# Fitting a nanobody to a 2Fe-2S ferredoxin-type domain

The target is a protein with a 2Fe-2S ferredoxin-type domain, a small fold known for holding an iron-sulfur cluster. Its binding site combines a helical patch with neighboring loops, and the binder is a 124-residue nanobody. All structures and outcomes here are computed, and none has been tested in the lab.

Target sequence: MPKVVILKDGLRHEGEVRPNTNLVVRAGIKQFPFPHLRYSCGMGKCATCTCKVHQGAEHLAEPNWKEKKQLGERLEQGYRLACQLWINHDIEISQDDATAS

Starting nanobody: QVKLEESGGGSVQTGGSLRLTCAASGRTDSRALMGWFRQAPGKEREFVSGILWDTGTTGYADSVKGRFTISRDNAKNTVDLQMNSLKPEDTAIYYCAALTMYRDGDGYEFYFYWGQGTQVTVSS

Here is the predicted structure of the unmutated complex.
Amino acid sequence: MPKVVILKDGLRHEGEVRPNTNLVVRAGIKQFPFPHLRYSCGMGKCATCTCKVHQGAEHLAEPNWKEKKQLGERLEQGYRLACQLWINHDIEISQDDATAS
Amino acid sequence: QVKLEESGGGSVQTGGSLRLTCAASGRTDSRALMGWFRQAPGKEREFVSGILWDTGTTGYADSVKGRFTISRDNAKNTVDLQMNSLKPEDTAIYYCAALTMYRDGDGYEFYFYWGQGTQVTVSS
């Protein structure tokens, strides 16, 4: 099972998820990564779920059009929209506040 | 479009049980999860329980863990909430919700659909 690490507010949060998991959907039923994952719309129309991918980015699908629209050049800095990601391999992300970008 | 229809609400005494059922119809093939929210008078709508449709993984608000059980029936397109050991603070309108996934190009959108609500009243 993929191991997911979320770094937020100086803390490390770990859990395992089934393959082909969307973390925002899972948090929606109060399962890990709830309450640690920051998100709002779930539609790729806002940037609230923005995360920086530190490990495992090579296993993610190419950024989709919503990520390109919301993140622009930040995609080159390793940022993705968590609501647009489907997890199939170990991954480590951070959602420190905007100052952590 | 998904249409949601709740049933099973009513009045019971503290310690009693009720079983809520939500029937989904329409375009249910893109459903990512279904669940229950509730709203007591003067309060905001809050999450009660949900189930991921593909895996059957369940989740519960802390206030109902151990007392409520959510289950699904794929053939009937229904989700049930078995509510045991009811307390007066469980009094609320219970709303069924469905989260559907919509593809928009290579992107994903998730939309909530809501039922009309069913009243649950727990007397002391």

Positions are counted sequentially along each chain, without antibody numbering. The nanobody's CDR2 loop faces the target's V25, I29 and Q31, while CDR3 reaches across G42, M43, N64 to K66, Q84 and W86. Each candidate carries one or two mutations and is compared with the baseline, the best design so far.

## CDR3 and its neighbors

The first candidate changes M to A at position 101 and E to H at position 109, both in CDR3. It is expected to be a much weaker binder. In the baseline, M101 rests against the target's W86, and E109 touches M43 and forms a salt bridge with K66. Shrinking one side chain and removing the other's negative charge could each be costly, but the candidate has no reliable pose to show which matters.

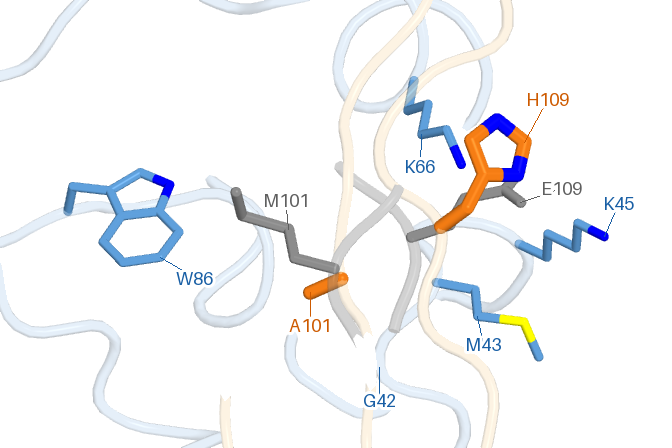
M to A at 101 and E to H at 109, overlaid on the baseline pose near target M43, K66 and W86, with old side chains gray, new ones orange and target residues blue. Here and below, any dashes link polar atoms that lie close in one sampled model; the text follows the consensus of the predictions, so the two can differ.

Changing D to Y at position 106 also gives a much weaker predicted binder. This CDR3 aspartate hydrogen-bonds through its backbone to the target's N64 and through its side chain to the backbone of W65. No convincing complex emerges with tyrosine, whose long ring probably cannot reproduce that close polar fit.

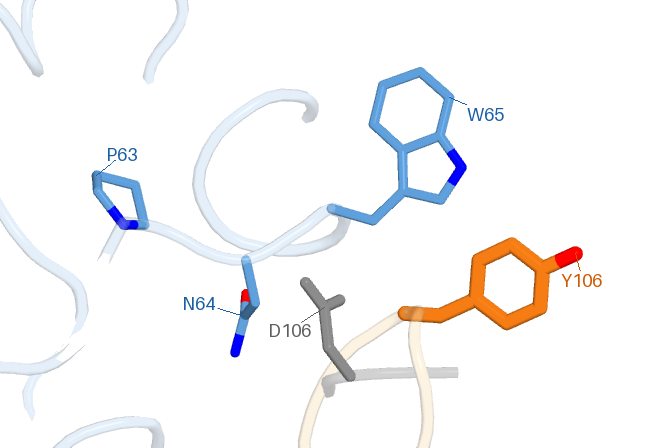
D to Y at 106, beside target P63, N64 and W65.

Next, T to K at position 58 in CDR2 joins E to H at position 109. Much weaker binding is expected. T58 makes a backbone hydrogen bond to the target's Q31, which lysine could in principle keep, while histidine gives up the charge that pairs with K66. The pose is uncertain, and neither mutation can be singled out.

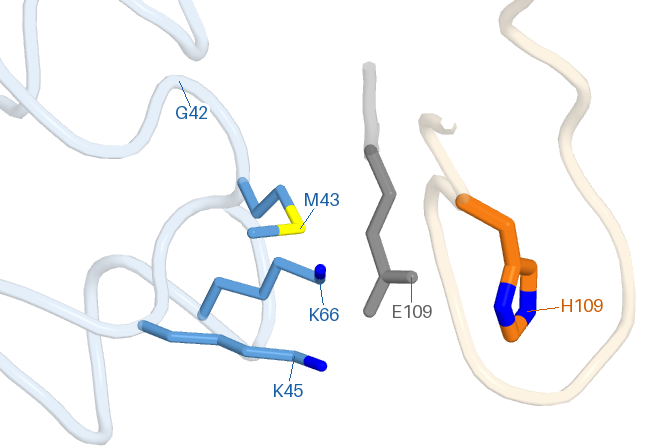
E to H at 109, overlaid on the baseline pose near target M43, K45 and K66.

A candidate with L to V at position 99 and G to L at position 107, both in CDR3, is expected to bind far more weakly. L99 leans on the target's V25, while G107 only grazes N64, W65, K66 and Q84. One mutation shortens a hydrophobic contact and the other adds bulk, leaving no dependable pose.

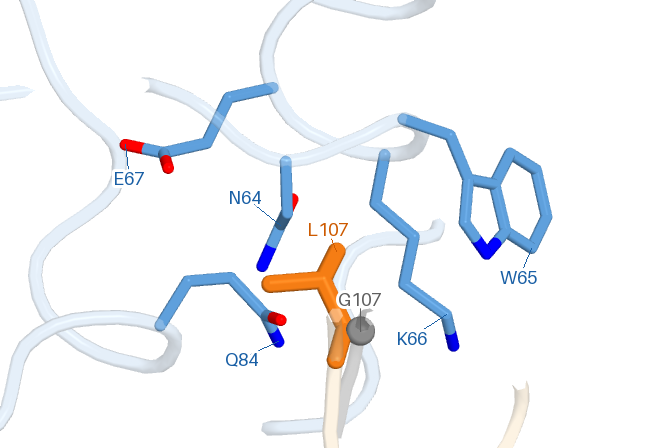
G to L at 107, overlaid on the baseline pose near target N64, W65, K66 and Q84.

On its own, G to L at position 107 again yields a much weaker predicted binder. It is therefore enough to unsettle the pose without the change at 99. Glycine contributes little contact, so its value may lie in its small size or the backbone angles it allows.

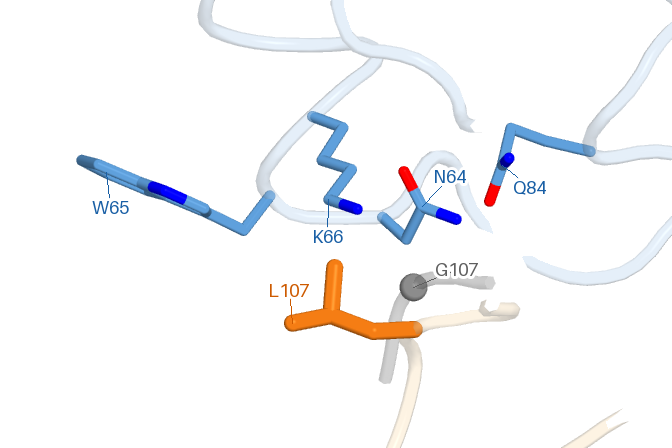
G to L at 107, near target N64, W65, K66 and Q84.

Pairing T to E at position 57 with D to P at position 106 is expected to make a far weaker binder. T57, in CDR2, sits against the target's Q31. Proline at 106 stiffens the loop and lacks the carboxylate that bonds to the target's W65 backbone. That is a plausible cause, though the new charge at 57 may contribute and the model finds no clear placement.

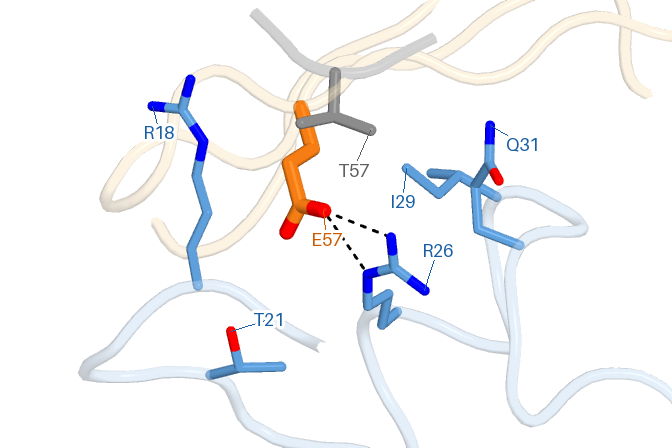
T to E at 57, near target R18, R26, I29 and Q31.

With L to F at position 52 and F to Y at position 110, the prediction is again a much weaker binder. L52, in CDR2, contacts the target's V25 and I29. F110, in CDR3, lies against N22, V25 and W86 and shares a backbone hydrogen bond with G42. Both replacements are larger, but without a trustworthy pose, crowding is only a guess.

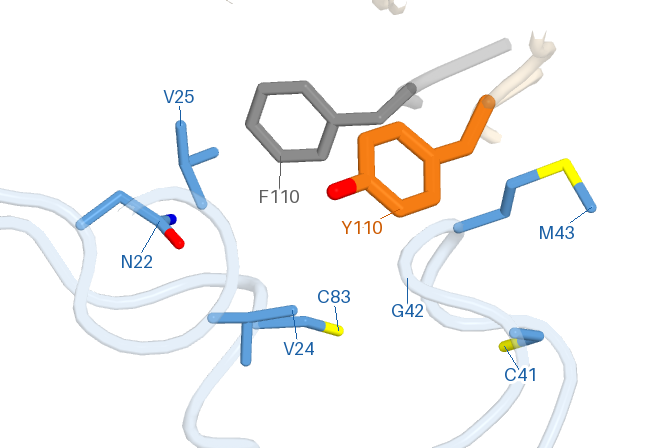
F to Y at 110, overlaid on the baseline pose near target N22, V25 and G42.

## The helical patch and the surface around W86

Changing T to L at position 57 is expected to produce a much stronger binder. Threonine packs only against the target's Q31, whereas leucine also reaches R26 and I29. Its longer, nonpolar side chain probably covers more of the helix, including the carbon stem of the arginine. This candidate becomes the baseline.

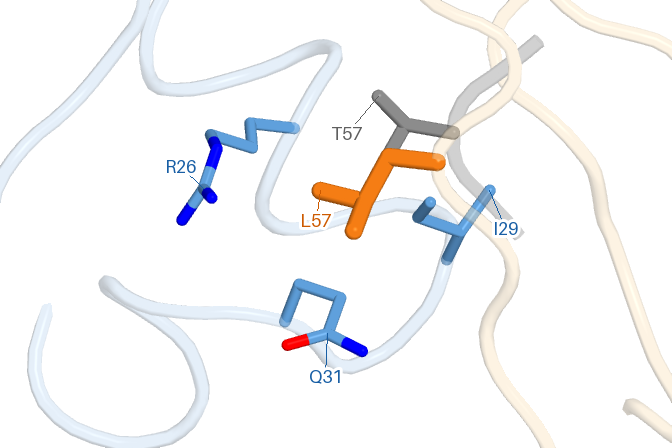
T to L at 57, with target R26, I29 and Q31.

Y to W at position 108, in CDR3, gives a weaker predicted binder. Tryptophan keeps the contact with the target's W86 and the backbone hydrogen bond to Q84, and adds another to K66. However, the binder's D106 loses its bond to N64, and E109 loses packing against M43 and K66. In this setting, the larger ring seems to disturb its neighbors.

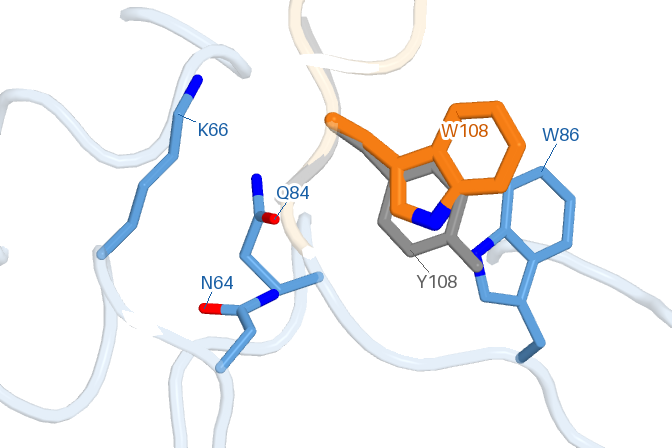
Y to W at 108, with target N64, K66, Q84 and W86.

After L to Y at position 57, much weaker binding is expected. Tyrosine gives up leucine's contacts with the target's R26, I29 and Q31 and merely brushes R18. The binder's L52 also comes away from V25, R26 and I29, suggesting that the ring pushes CDR2 off the helix.

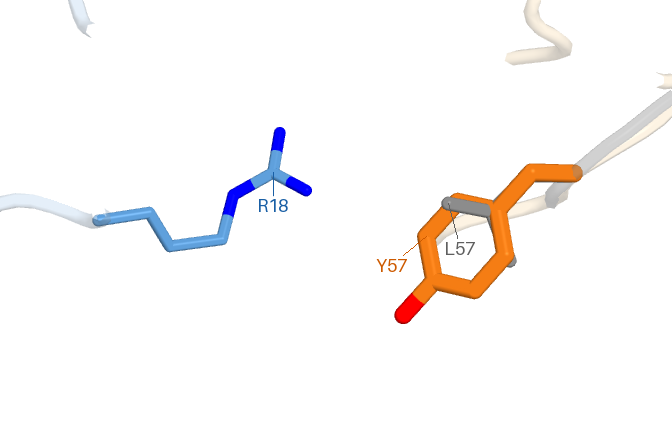
L to Y at 57 near target R18, with the old binder overlaid on the new pose.

A to L at position 32, in CDR1, is expected to leave binding about the same. Alanine touches the target's V25, while leucine reaches W86. The binder's Y108 gains a backbone bond to K66, but L33 and L52 lose contacts with the helix. The gains and losses appear to cancel, and the baseline stays.

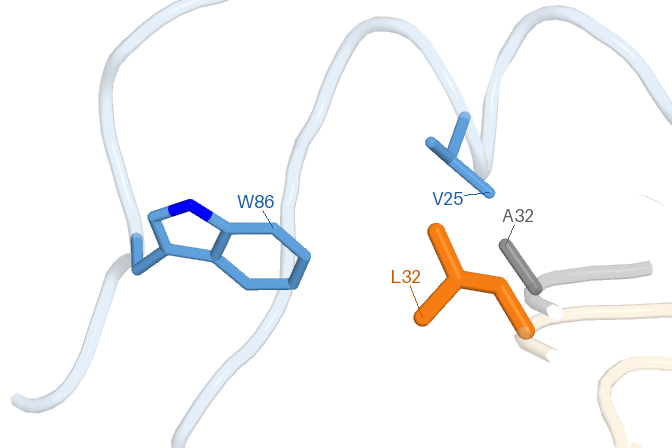
A to L at 32, with target V25 and W86.

Combining L to I at position 57 with G to V at position 105 makes for a much weaker predicted binder. Isoleucine branches closer to the backbone than the leucine lying on the target's R26, I29 and Q31. Valine replaces a flexible CDR3 glycine that skims W65. Either could be awkward, and no firm pose emerges.

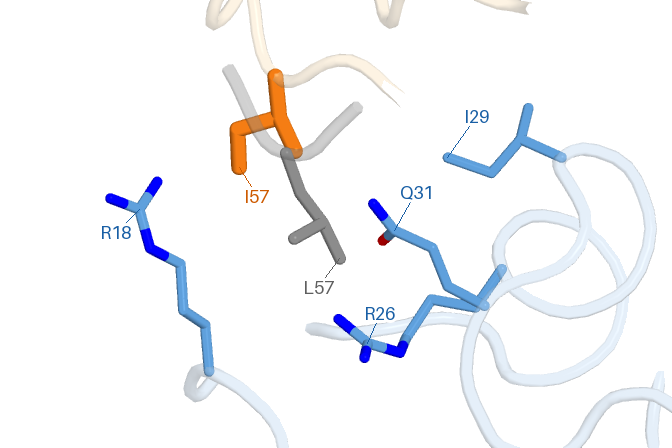
L to I at 57, near target R18, R26, I29 and Q31.

## The loops around G42 and N64

The next candidate changes T to P at position 58 and F to R at position 110, and is expected to be a stronger binder. Proline keeps the backbone hydrogen bond to the target's Q31. Arginine leaves phenylalanine's contacts with N22, V25 and W86 and lies along G42 and M43. The binder's M101 now touches V25 and W86, and Y108 gains a backbone bond to K66, although L52, L57 and D104 give up some interactions. This comparison cannot divide the credit, and both mutations enter the baseline.

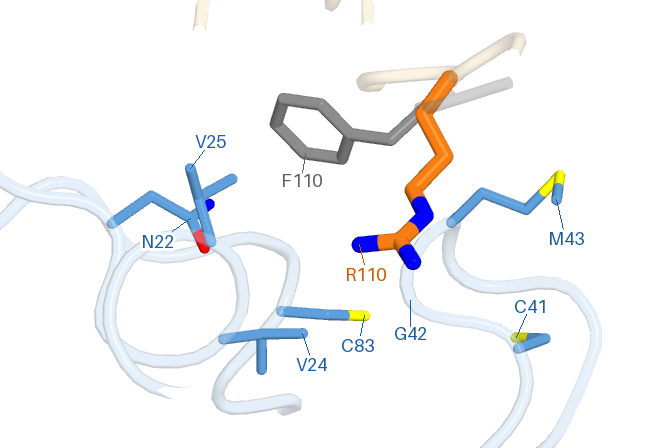
F to R at 110, with target N22, V25, G42 and M43.

G to Y at position 107 is expected to weaken binding sharply. Like leucine, tyrosine leaves the complex without a reliable pose. This supports the idea that the spot beside the target's N64, W65, K66 and Q84 needs a very small or flexible residue.

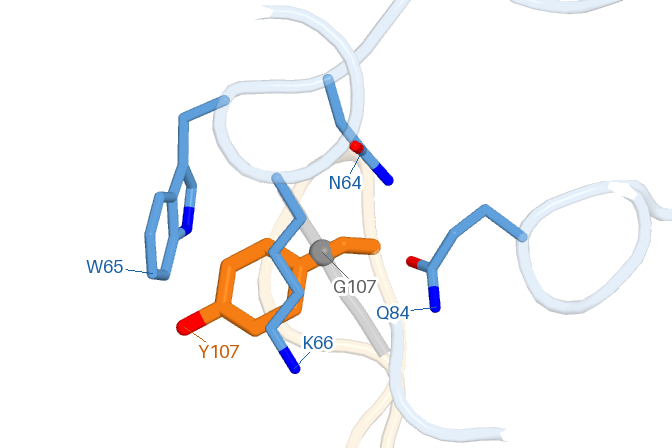
G to Y at 107, near target N64, W65, K66 and Q84.

Together, G to P at position 107 and Y to L at position 108 give a far weaker predicted binder. Proline restricts the backbone just where the binder's Y108 hydrogen-bonds to the target's K66 and Q84, and leucine removes the ring that rests on W86. With the placement uncertain, their effects cannot be separated.

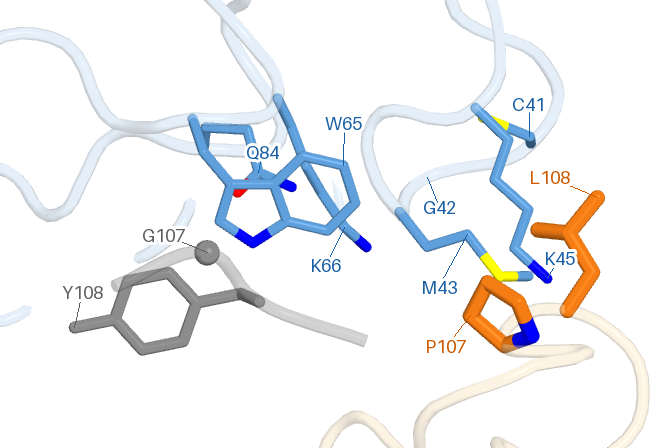
G to P at 107 and Y to L at 108, overlaid on the baseline pose near target W65, K66 and Q84.

D to N at position 106 is expected to make a much weaker binder. Asparagine keeps the packing and backbone bond with the target's N64 but loses the hydrogen bond to the W65 backbone. The binder's E109 also stops packing on K66. Since the two side chains are nearly the same shape, the charged carboxylate is probably what this spot needs.

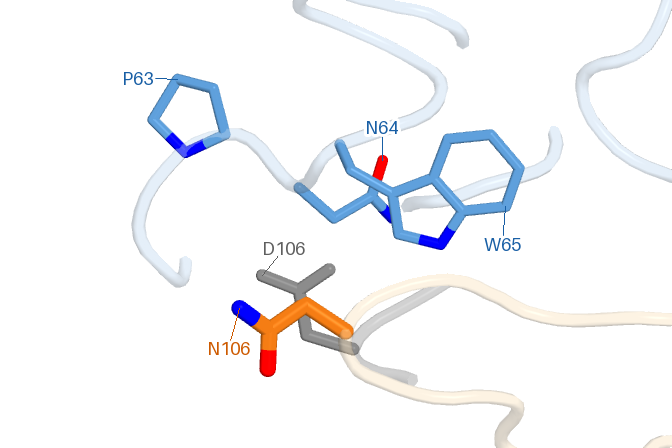
D to N at 106, beside target P63, N64 and W65.

Reverting R to F at position 110, with P58 retained, gives a much weaker predicted binder. Phenylalanine returns to the target's N22, V25 and W86, while the binder's M101 loses V25 and Y108 loses its bond to K66. Arginine thus matters alongside P58, perhaps because lying along G42 and M43 leaves room for M101.

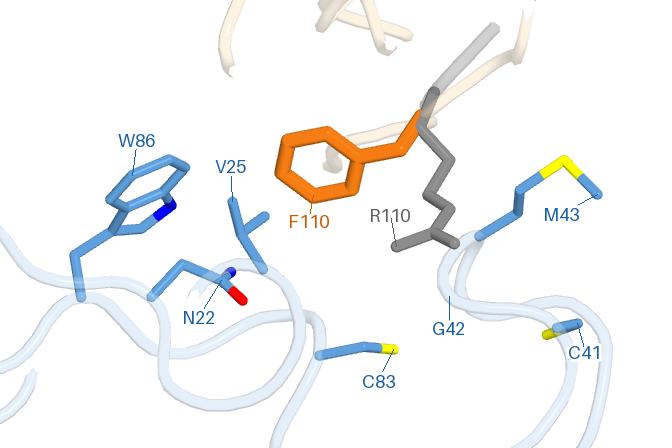
R to F at 110, with target N22, V25, G42, M43 and W86.

Y to W at position 108, now on the baseline containing P58 and R110, is expected to be a stronger binder. Both rings contact the target's W86, with the same backbone bonds to K66 and Q84, so the contacts do not explain the gain. This time the neighbors keep their interactions, suggesting that the altered surroundings accommodate tryptophan. The mutation is kept.

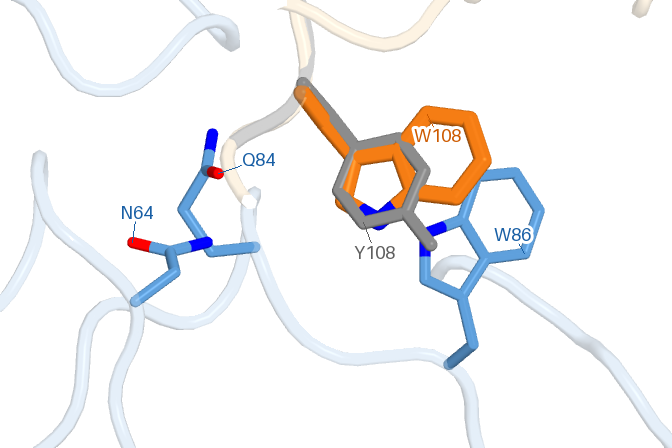
Y to W at 108, with target N64, Q84 and W86.

A candidate with L to Y at position 57 and G to S at position 105 is expected to bind far more weakly. It replaces the leucine against the target's R26 and Q31, adds a side chain near W65, and has no convincing pose. Tyrosine's earlier result makes it the likelier cause, though serine is untested alone.

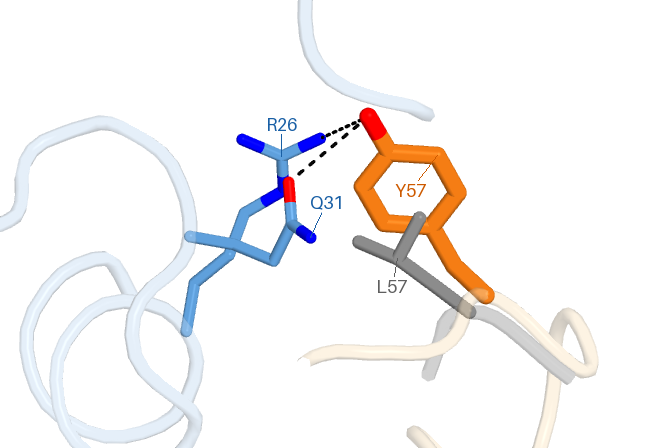
L to Y at 57, near target R26 and Q31.

## The whole interface

The best design carries T to L at position 57, T to P at position 58, Y to W at position 108 and F to R at position 110. It has a confidently modelled interface and is expected to be a much stronger binder than the starting nanobody.

Final nanobody: QVKLEESGGGSVQTGGSLRLTCAASGRTDSRALMGWFRQAPGKEREFVSGILWDTGLPGYADSVKGRFTISRDNAKNTVDLQMNSLKPEDTAIYYCAALTMYRDGDGWERYFYWGQGTQVTVSS

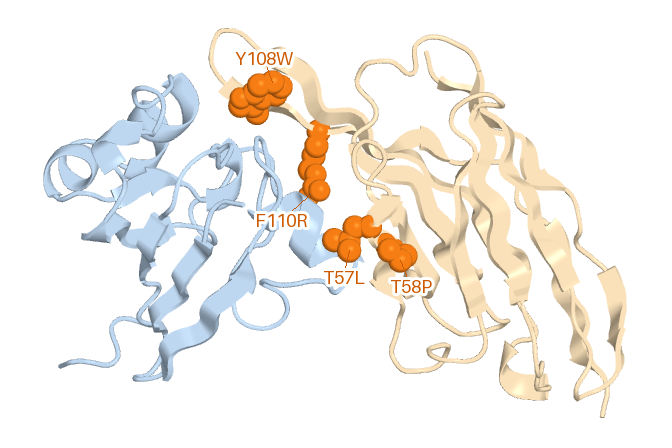
The final complex, with the target pale blue, the binder pale orange and side chains that differ from the start as orange spheres.

Against the target's helical patch, the predictions favor nonpolar packing. The binder's L33, F47 and L52 cover I29, while L99 and M101 meet V25. Position 57 suits leucine, against R26 and Q31, and fares poorly with tyrosine. Position 58 supplies a backbone bond to Q31, with no separate evidence that proline helps.

Along the target's loops, the predictions favor aspartate at binder position 106 for the W65 backbone, glycine at 107, and arginine at 110 along G42 and M43. Tryptophan at 108 suits the target's W86, but helps only once P58 and R110 are present. The binder's E109 is worth keeping for its salt bridge to K66, although it is never changed alone. The clearest things to avoid are bulk at 107, losing the carboxylate at 106, and assuming that a mutation behaves the same on every baseline.